# Antibody Fv design against an AlpA family phage regulatory protein

The target is an AlpA family phage regulatory protein from Neisseriaceae.

Target sequence: MNQENLTAQEVADLLGIGRRTFLQNYATRPDFPDRIRISKKVQFWKSSEIAQWQDRHQEKRPKVEPV

Starting Fv, numbered sequentially along each chain: VH: QVQLPESGPRLVKPSETLSLTCSVSGESINLGDINWTWIRQHPGKGLEWIGNIFYDGSTDYSPSLKTRLTISIDTSKNQFYLRLNSATAADTAVYYCARVSMVGIPRGGVDPANEVWGQGTTVTVSS VL: DIVMTQSPLSLPVTPGEPASISCRSSQSLLKPFGLRLLDWYLQKPGQSPQLLIYLASNRASGVPDRFSGSGSGTYFTLKISRVEAEDVGVYYCMQDFQTNPTFGQGTKVEIK

Folding the sequences together gives this model.
């Protein structure tokens, strides 16, 4: 299974936001995907988990039949 | 500009609790890529890592200090704390707090490594 | 705990000449993705330690390119291509492999 490991900047780019905004307002949310910690100084996120998180926040507009 | 002044009593009696505060200015302590860290430096010795805390309150402790050690965080005050119970003369040291940033694995983008240390505060454990 | 052993412990230098410090670990510091979990710090006189090199070979922000790190497994080297007077102080290596990081005993660099 091929998953990309994303840095904080790469996740921010994927979400279309700044790195500082991601780390302060998104990475700290209880519902945001957990980081993978290799050491005290090395972390990353899995791109598949970010995509799943985005899907959960996609709003679907109701479809209405034309009159 | 991030600054991390340490504060607390400079003299602690044996068997009492050593308590220090790190006050973070210049940024929010509620960040998902920072180990908020305590390190000490004994007279005539090198550096010793004590422990760290993340924004969510989770901690890692030095095994040699773990039974006496509590690190806590207060995001509303932008501070984190060191408490070391049952102090002995061996705890005499310069204590530093540090902002230890985490980096990503190099692949198409590289996080710069930034690390900021406080100026240090000397704590003496003596009767 | 991983024991970090530095050599030499004292290094008198002449400005303009190269300098080299070695660091040995009691076990390999290699983790997946080719990560070498060894950092270098400098503590200048009267100052707090500052990060120089992380992950064996990457310079921290603002660190001049005369500083370079290399090594793998259990043996690592910090090199200064041309020593300047501002480079005096105590250099420490540190392992970030285990939950509890440990430092080398330090190498004091001073102008002779």
């Amino acid at each position: 299974m091929n998953q990309e490991n994303l840095t904080a900047q790469e996740v921010a780019d994927l979400l279309g936001i700044g790195r500082r905004t991601f780390l302060q307002n998104y990475a700290t949310r209880p519902d945001f995907p957990d980081r993978i910690r290799i050491s005290k100084k090395v972390q990353f996120w899995k791109s598949s988990e970010i995509a799943q998180w985005q899907d959960r926040h996609q709003e679907k507009r109701p479809k209405v039949e034309p009159v | 500009q991030v600054q991390l002044p340490e504060s607390g009593p400079r003299l602690v009696k044996p068997s009492e609790t050593l308590s220090l505060t790190c006050s973070v200015s210049g940024e929010s302590i509620n960040l998902g890529d920072i180990n908020w860290t305590w390190i000490r430096q004994h007279p005539g010795k090198g550096l010793e890592w004590i422990g760290n805390i993340f924004y969510d309150g989770s901690t890692d402790y030095s095994p040699s200090l773990k039974t006496r050690l509590t690190i806590s965080i207060d995001t509303s005050k932008n501070q984190f704390y060191l408490r070391l119970n049952s102090a002995t003369a061996a705890d005499t040291a310069v204590y530093y707090c540090a902002r230890v940033s985490m980096v990503g694995i190099p692949r198409g983008g590289v996080d710069p490594a930034n690390e900021v240390w406080g100026q240090g505060t000397t704590v003496t454990v003596s009767s | 705990d991983i024991v970090m052993t530095q050599s030499p412990l004292s290094l008198p230098v002449t400005p303009g000449e190269p300098a080299s410090i070695s660091c040995r670990s009691s076990q390999s510091l290699l983790k997946p993705f080719g990560l070498r979990l060894l950092d270098w710090y400098l503590q200048k006189p009267g100052q707090s330690p500052q990060l120089l090199i992380y992950l064996a070979s990457n310079r921290a922000s603002g660190v001049p390119d005369r500083f370079s790190g290399s090594g793998s497994g259990t043996y690592f080297t910090l090199k200064i291509s041309r020593v300047e007077a501002e480079d005096v102080g105590v250099y420490y290596c540190m392992q970030d492999f285990q939950t509890n990081p440990t430092f080398g005993q330090g190498t004091k660099v001073e102008i002779k």

All structures and changes in binding here are predicted, not measured.

## Charged and polar contacts

The heavy R107K/light L55F candidate is predicted to bind about as well as the starting design. Heavy R107 forms a salt bridge with target E4, whereas lysine reaches target E10 and the N5 backbone. Light F55 keeps leucine's contact with target V42 and adds K41, with no evident net benefit.

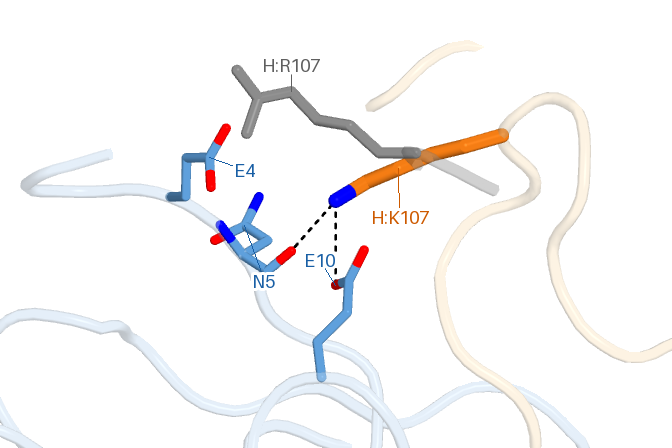
Heavy R107K near target E4, N5 and E10, with the old side chain gray, the new one orange and target residues blue. Only one of the repeated predictions is pictured each time, with dashes for its possible hydrogen bonds; the text follows the consensus of the predictions, so the two can differ.

With heavy D60E/light K31R in place, the Fv is expected to bind about the same. The longer acid still pairs with target R37 and K40. Light R31 still rests against target I38 but loses lysine's hydrogen bond to its backbone. Keeping the charges may be what makes this pair tolerable.

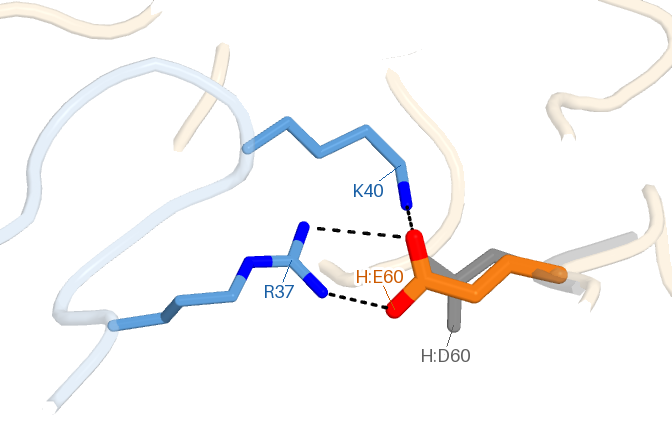
Heavy D60E with target R37 and K40.

Heavy G32I/V103Q leaves the complex's modelled stability about unchanged. Isoleucine trades glycine's backbone hydrogen bonds to target L23 and Q43 for one to R35, and packs against L23, A27 and R35. Heavy Q103 keeps valine's backbone pairing with target K41 and Q43, which needs no particular side chain.

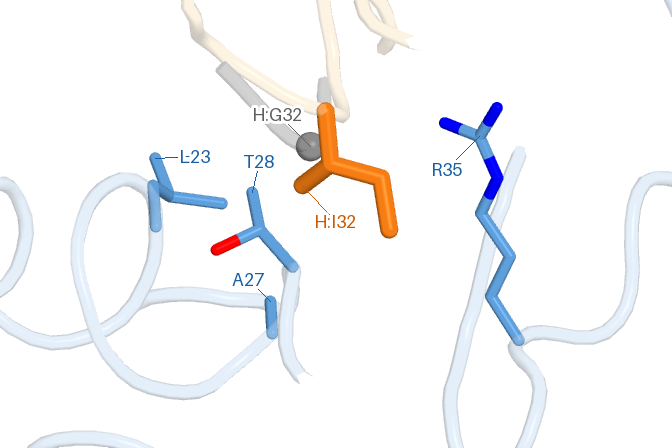
Heavy G32I among target L23, A27, T28 and R35.

For heavy Y55F/light D96G, predicted binding is down. No reliable pose emerges, so only the old contacts offer clues. Heavy Y55 hydrogen-bonds to the target A27 backbone, and light D96 to target S39 and the backbone of K40 and K41. Both mutations remove polar groups, and either could be responsible.

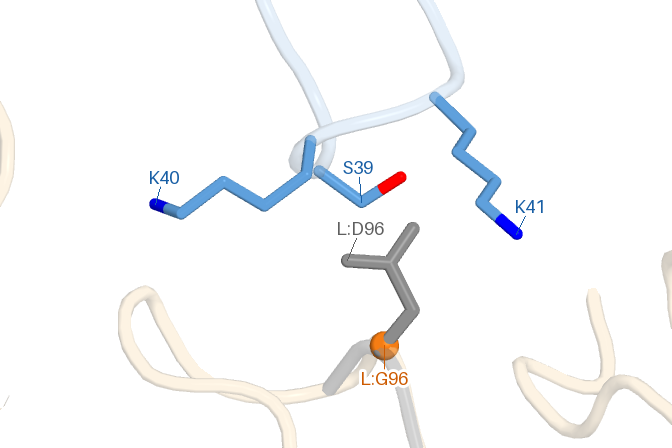
Light D96G overlaid on the earlier pose, with target S39, K40 and K41.

The heavy E115R/light K31R candidate is predicted to bind less tightly than the starting design, and cannot be placed with confidence. Light K31R was tolerated earlier, so suspicion falls on heavy E115R, which replaces a salt-bridge partner of target K41 with a like charge.

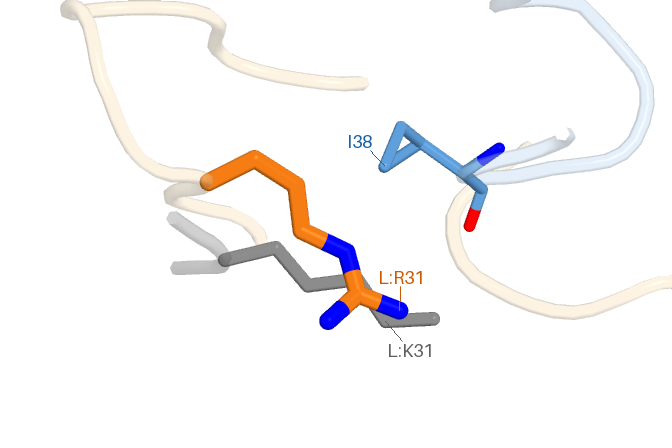
Light K31R overlaid on the earlier pose, beside target I38.

With heavy V103W/G104Q, the Fv is expected to bind worse, and its pose is uncertain. Heavy V103 pairs with the target strand through its backbone, while G104 only grazes target T7 and Q43. Added bulk or the loss of glycine's flexibility could disturb that pairing.

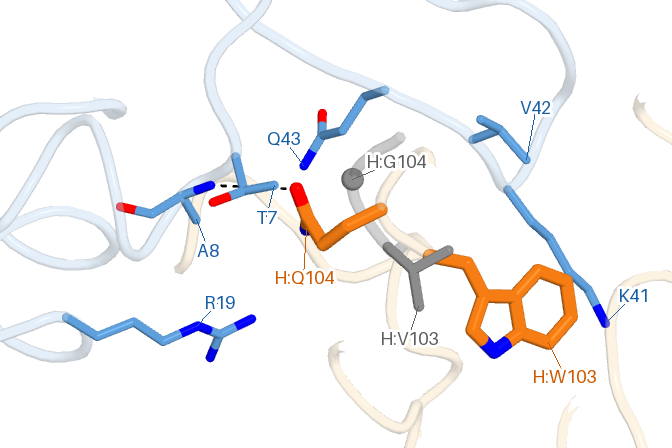
Heavy V103W/G104Q with target T7, A8, R19, K41, V42 and Q43.

## The target helices and the flanks of the strand

Heavy S28N/light L55Q has little effect on computed stability. Either residue at heavy 28 only brushes target Q24. Glutamine gives up most of light L55's packing on target V42. Since phenylalanine was also tolerated there, light 55 seems permissive.

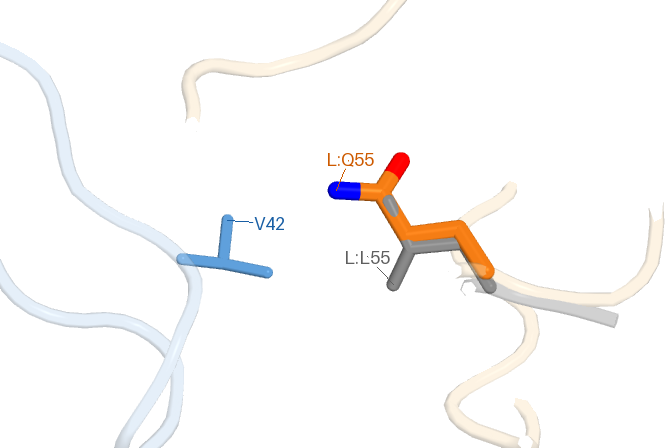
Light L55Q beside target V42.

The prediction for heavy F54L/light L37M is flat. Heavy F54 packs against target R35 and light L37 against target S39, and their replacements make only glancing contact. Heavy D60 also loses its salt bridge to target K40. The contacts do not explain why these losses cost so little.

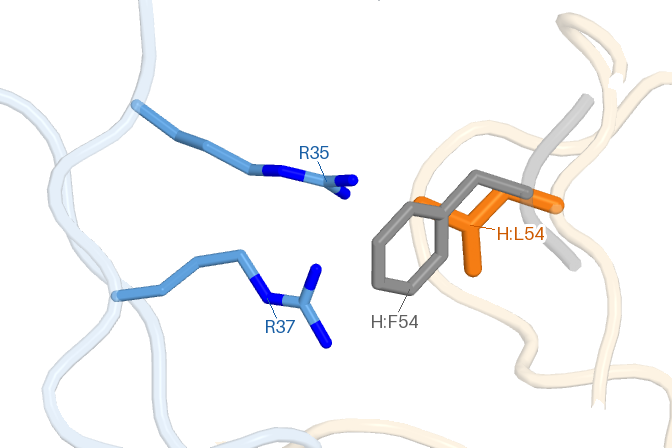
Heavy F54L with target R35 and R37.

The heavy L31I/D111E candidate is predicted to bind more tightly than the starting design, and becomes the best design so far. Heavy I31 packs against target L23 and Q24 as leucine did. Heavy E111 keeps aspartate's contact with target T7, adds a hydrogen bond to it and forms a salt bridge with R19. Glutamate's extra reach is the likelier explanation, though neither mutation is tested alone.

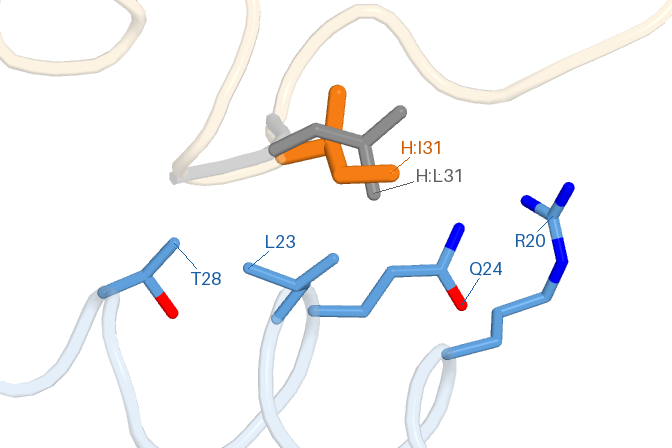
Heavy L31I with target R20, L23, Q24 and T28.

With heavy I31Q/P106S added, the Fv is expected to bind about as well as the best design so far, and neither mutation is kept. Glutamine loses heavy I31's packing on target L23 and Q24. Serine exchanges proline's packing on target T7 for a hydrogen bond to E10. The changes may offset each other, or both may be minor.

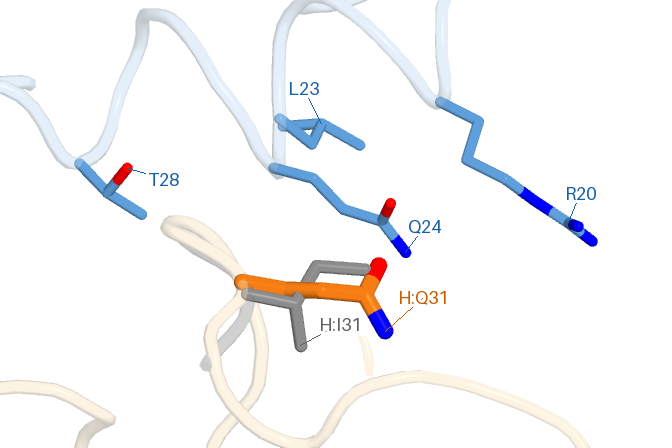
Heavy I31Q with target R20, L23, Q24 and T28.

## CDR-H3 and CDR-L1 around the target strand

Heavy N35D/G104L is predicted to destabilize the complex, leaving no dependable pose. Heavy N35 hydrogen-bonds to the target K40 backbone, and aspartate lacks its donor group. Leucine may also crowd the space beside target T7 and Q43, where glycine sits.

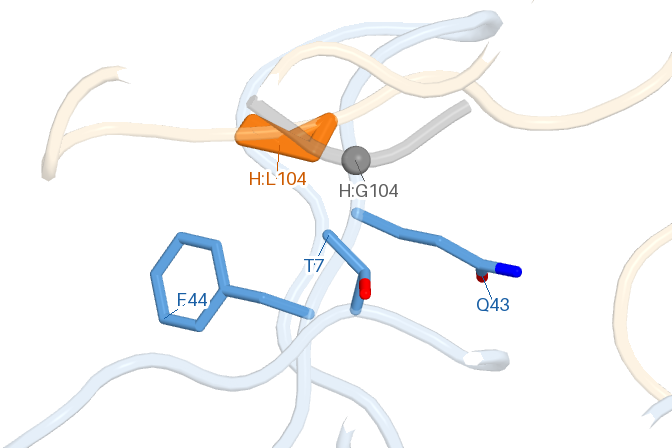
Heavy G104L with target T7, Q43 and F44.

For heavy D60E/G104L, expected binding is down, again without a trustworthy pose. Heavy D60 pairs with target K40, and glutamate was tolerated there earlier. Every candidate replacing heavy G104 has fared worse, which suggests that the loop needs glycine's small size or flexibility.

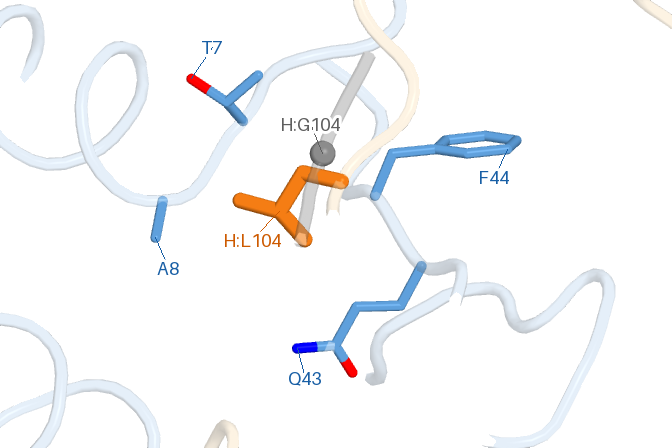
Heavy G104L with target T7, A8, Q43 and F44.

The heavy M102I/light F33Y candidate is predicted to bind more tightly than the best design so far, and takes its place. Heavy M102 spreads across target R37, K40, K41 and Q43, whereas isoleucine concentrates on K41, V42 and Q43. Its branched side chain may favor the extended backbone needed for strand pairing. Light Y33 keeps the aromatic packing on target I38 and F44. Elsewhere, heavy N35 gains a hydrogen bond to target R37, and heavy I31 loses its packing on target L23 and Q24. Neither mutation can be credited alone.

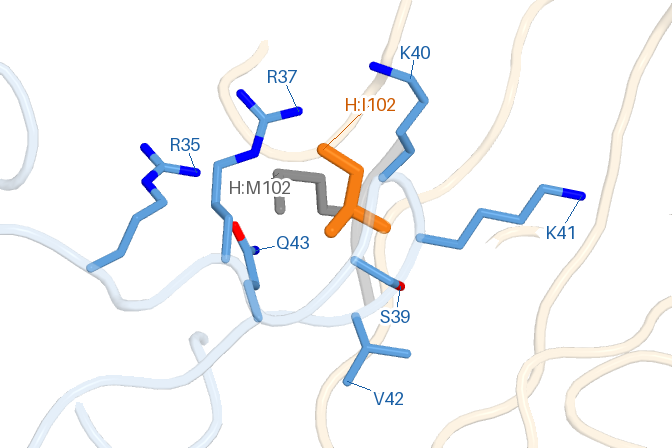
Heavy M102I with target R35, R37 and S39 through Q43.

With light L35V/D39G, the Fv is expected to bind worse. Valine still packs on target I38, but glycine removes light D39's salt bridge to target K41. Light D96 picks up a salt bridge to that lysine, apparently without making up for the missing acid or for contacts lost in the heavy chain.

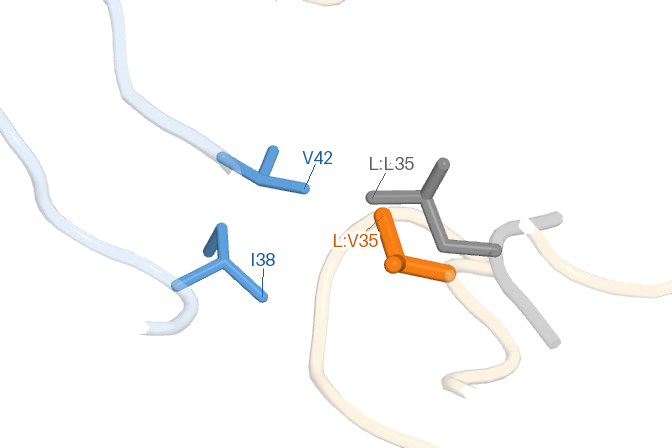
Light L35V with target I38 and V42.

Heavy I102M/light Y33L destabilizes the modelled complex. Methionine regains its broad contacts, including target R37 and K40, but light L33 has no lasting contact where tyrosine lay against target I38 and F44. Losing the ring is a plausible cause, although the return to methionine may contribute.

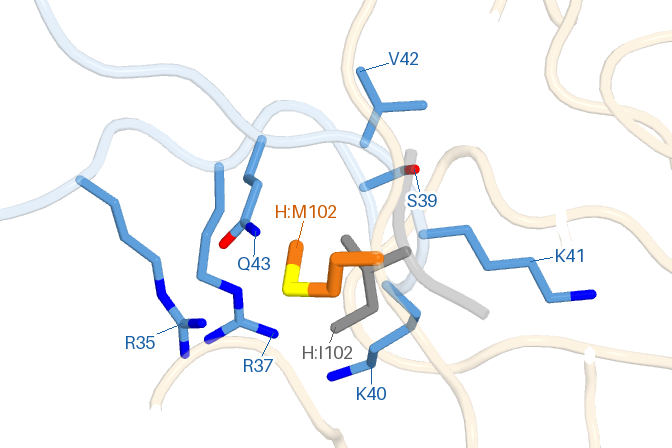
Heavy I102M with target R35, R37 and S39 through Q43.

For heavy S101K/P106S, predicted binding is up, and both mutations are kept. Heavy S106 again trades proline's packing on target T7 for a hydrogen bond to E10. Nearby, heavy I105 gains packing on target V42 and backbone pairing with Q43. That pairing also appeared with heavy I31Q/P106S, so removing proline may let the loop settle against the strand, though that candidate showed no gain. Heavy S101 only skimmed target K41, and lysine now sits near target R19, a like charge. Its contacts do not explain the improvement.

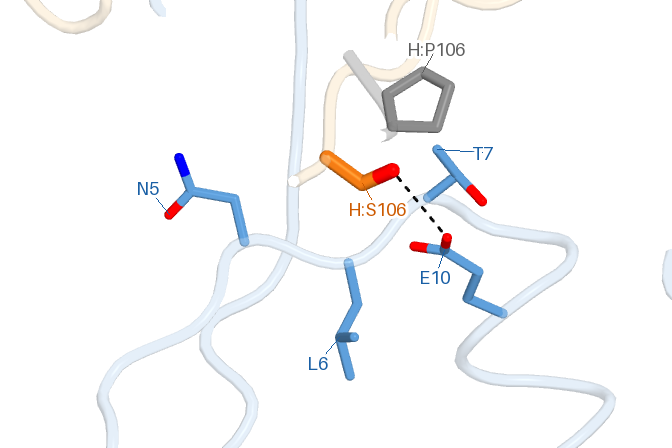
Heavy P106S with target N5, L6, T7 and E10.

## The complete interface

The best design overall carries heavy L31I/S101K/M102I/P106S/D111E and light F33Y. It is predicted to bind far better than the starting design, with moderate confidence in the modelled interface.

Final sequence: VH: QVQLPESGPRLVKPSETLSLTCSVSGESINIGDINWTWIRQHPGKGLEWIGNIFYDGSTDYSPSLKTRLTISIDTSKNQFYLRLNSATAADTAVYYCARVKIVGISRGGVEPANEVWGQGTTVTVSS VL: DIVMTQSPLSLPVTPGEPASISCRSSQSLLKPYGLRLLDWYLQKPGQSPQLLIYLASNRASGVPDRFSGSGSGTYFTLKISRVEAEDVGVYYCMQDFQTNPTFGQGTKVEIK

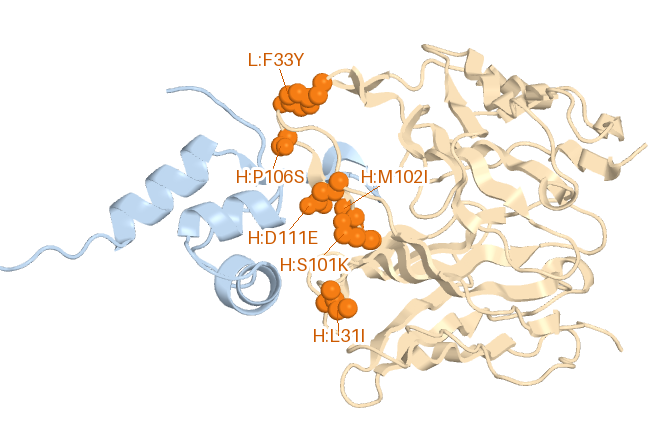
The final complex, with the target pale blue, the Fv pale orange and side chains that differ from the start as orange spheres.

The predictions favor an interface centered on target I38 through F44, with acidic and polar side chains around its lysines. Target K41 is held by heavy E115 and light D39, Y41 and D96. Target K40 pairs with an acid at heavy 60 and packs against heavy W49 and light P101.

Along this strand, the models favor backbone pairing from heavy 103 and 105, isoleucine at heavy 102 and glycine at heavy 104. At light 33 they favor an aromatic ring against target F44. Beyond the strand, the favored design uses glutamate at heavy 111 to reach target R19, serine at heavy 106 to bond with target E10, and a basic residue at heavy 107 near target E4. Heavy 28, 31 and 54 and light 37 and 55 appear more forgiving.

Because mutations come in pairs, individual roles remain inferences. The predictions argue against removing or reversing the acids around target K41, replacing heavy G104, or giving up the ring at light 33.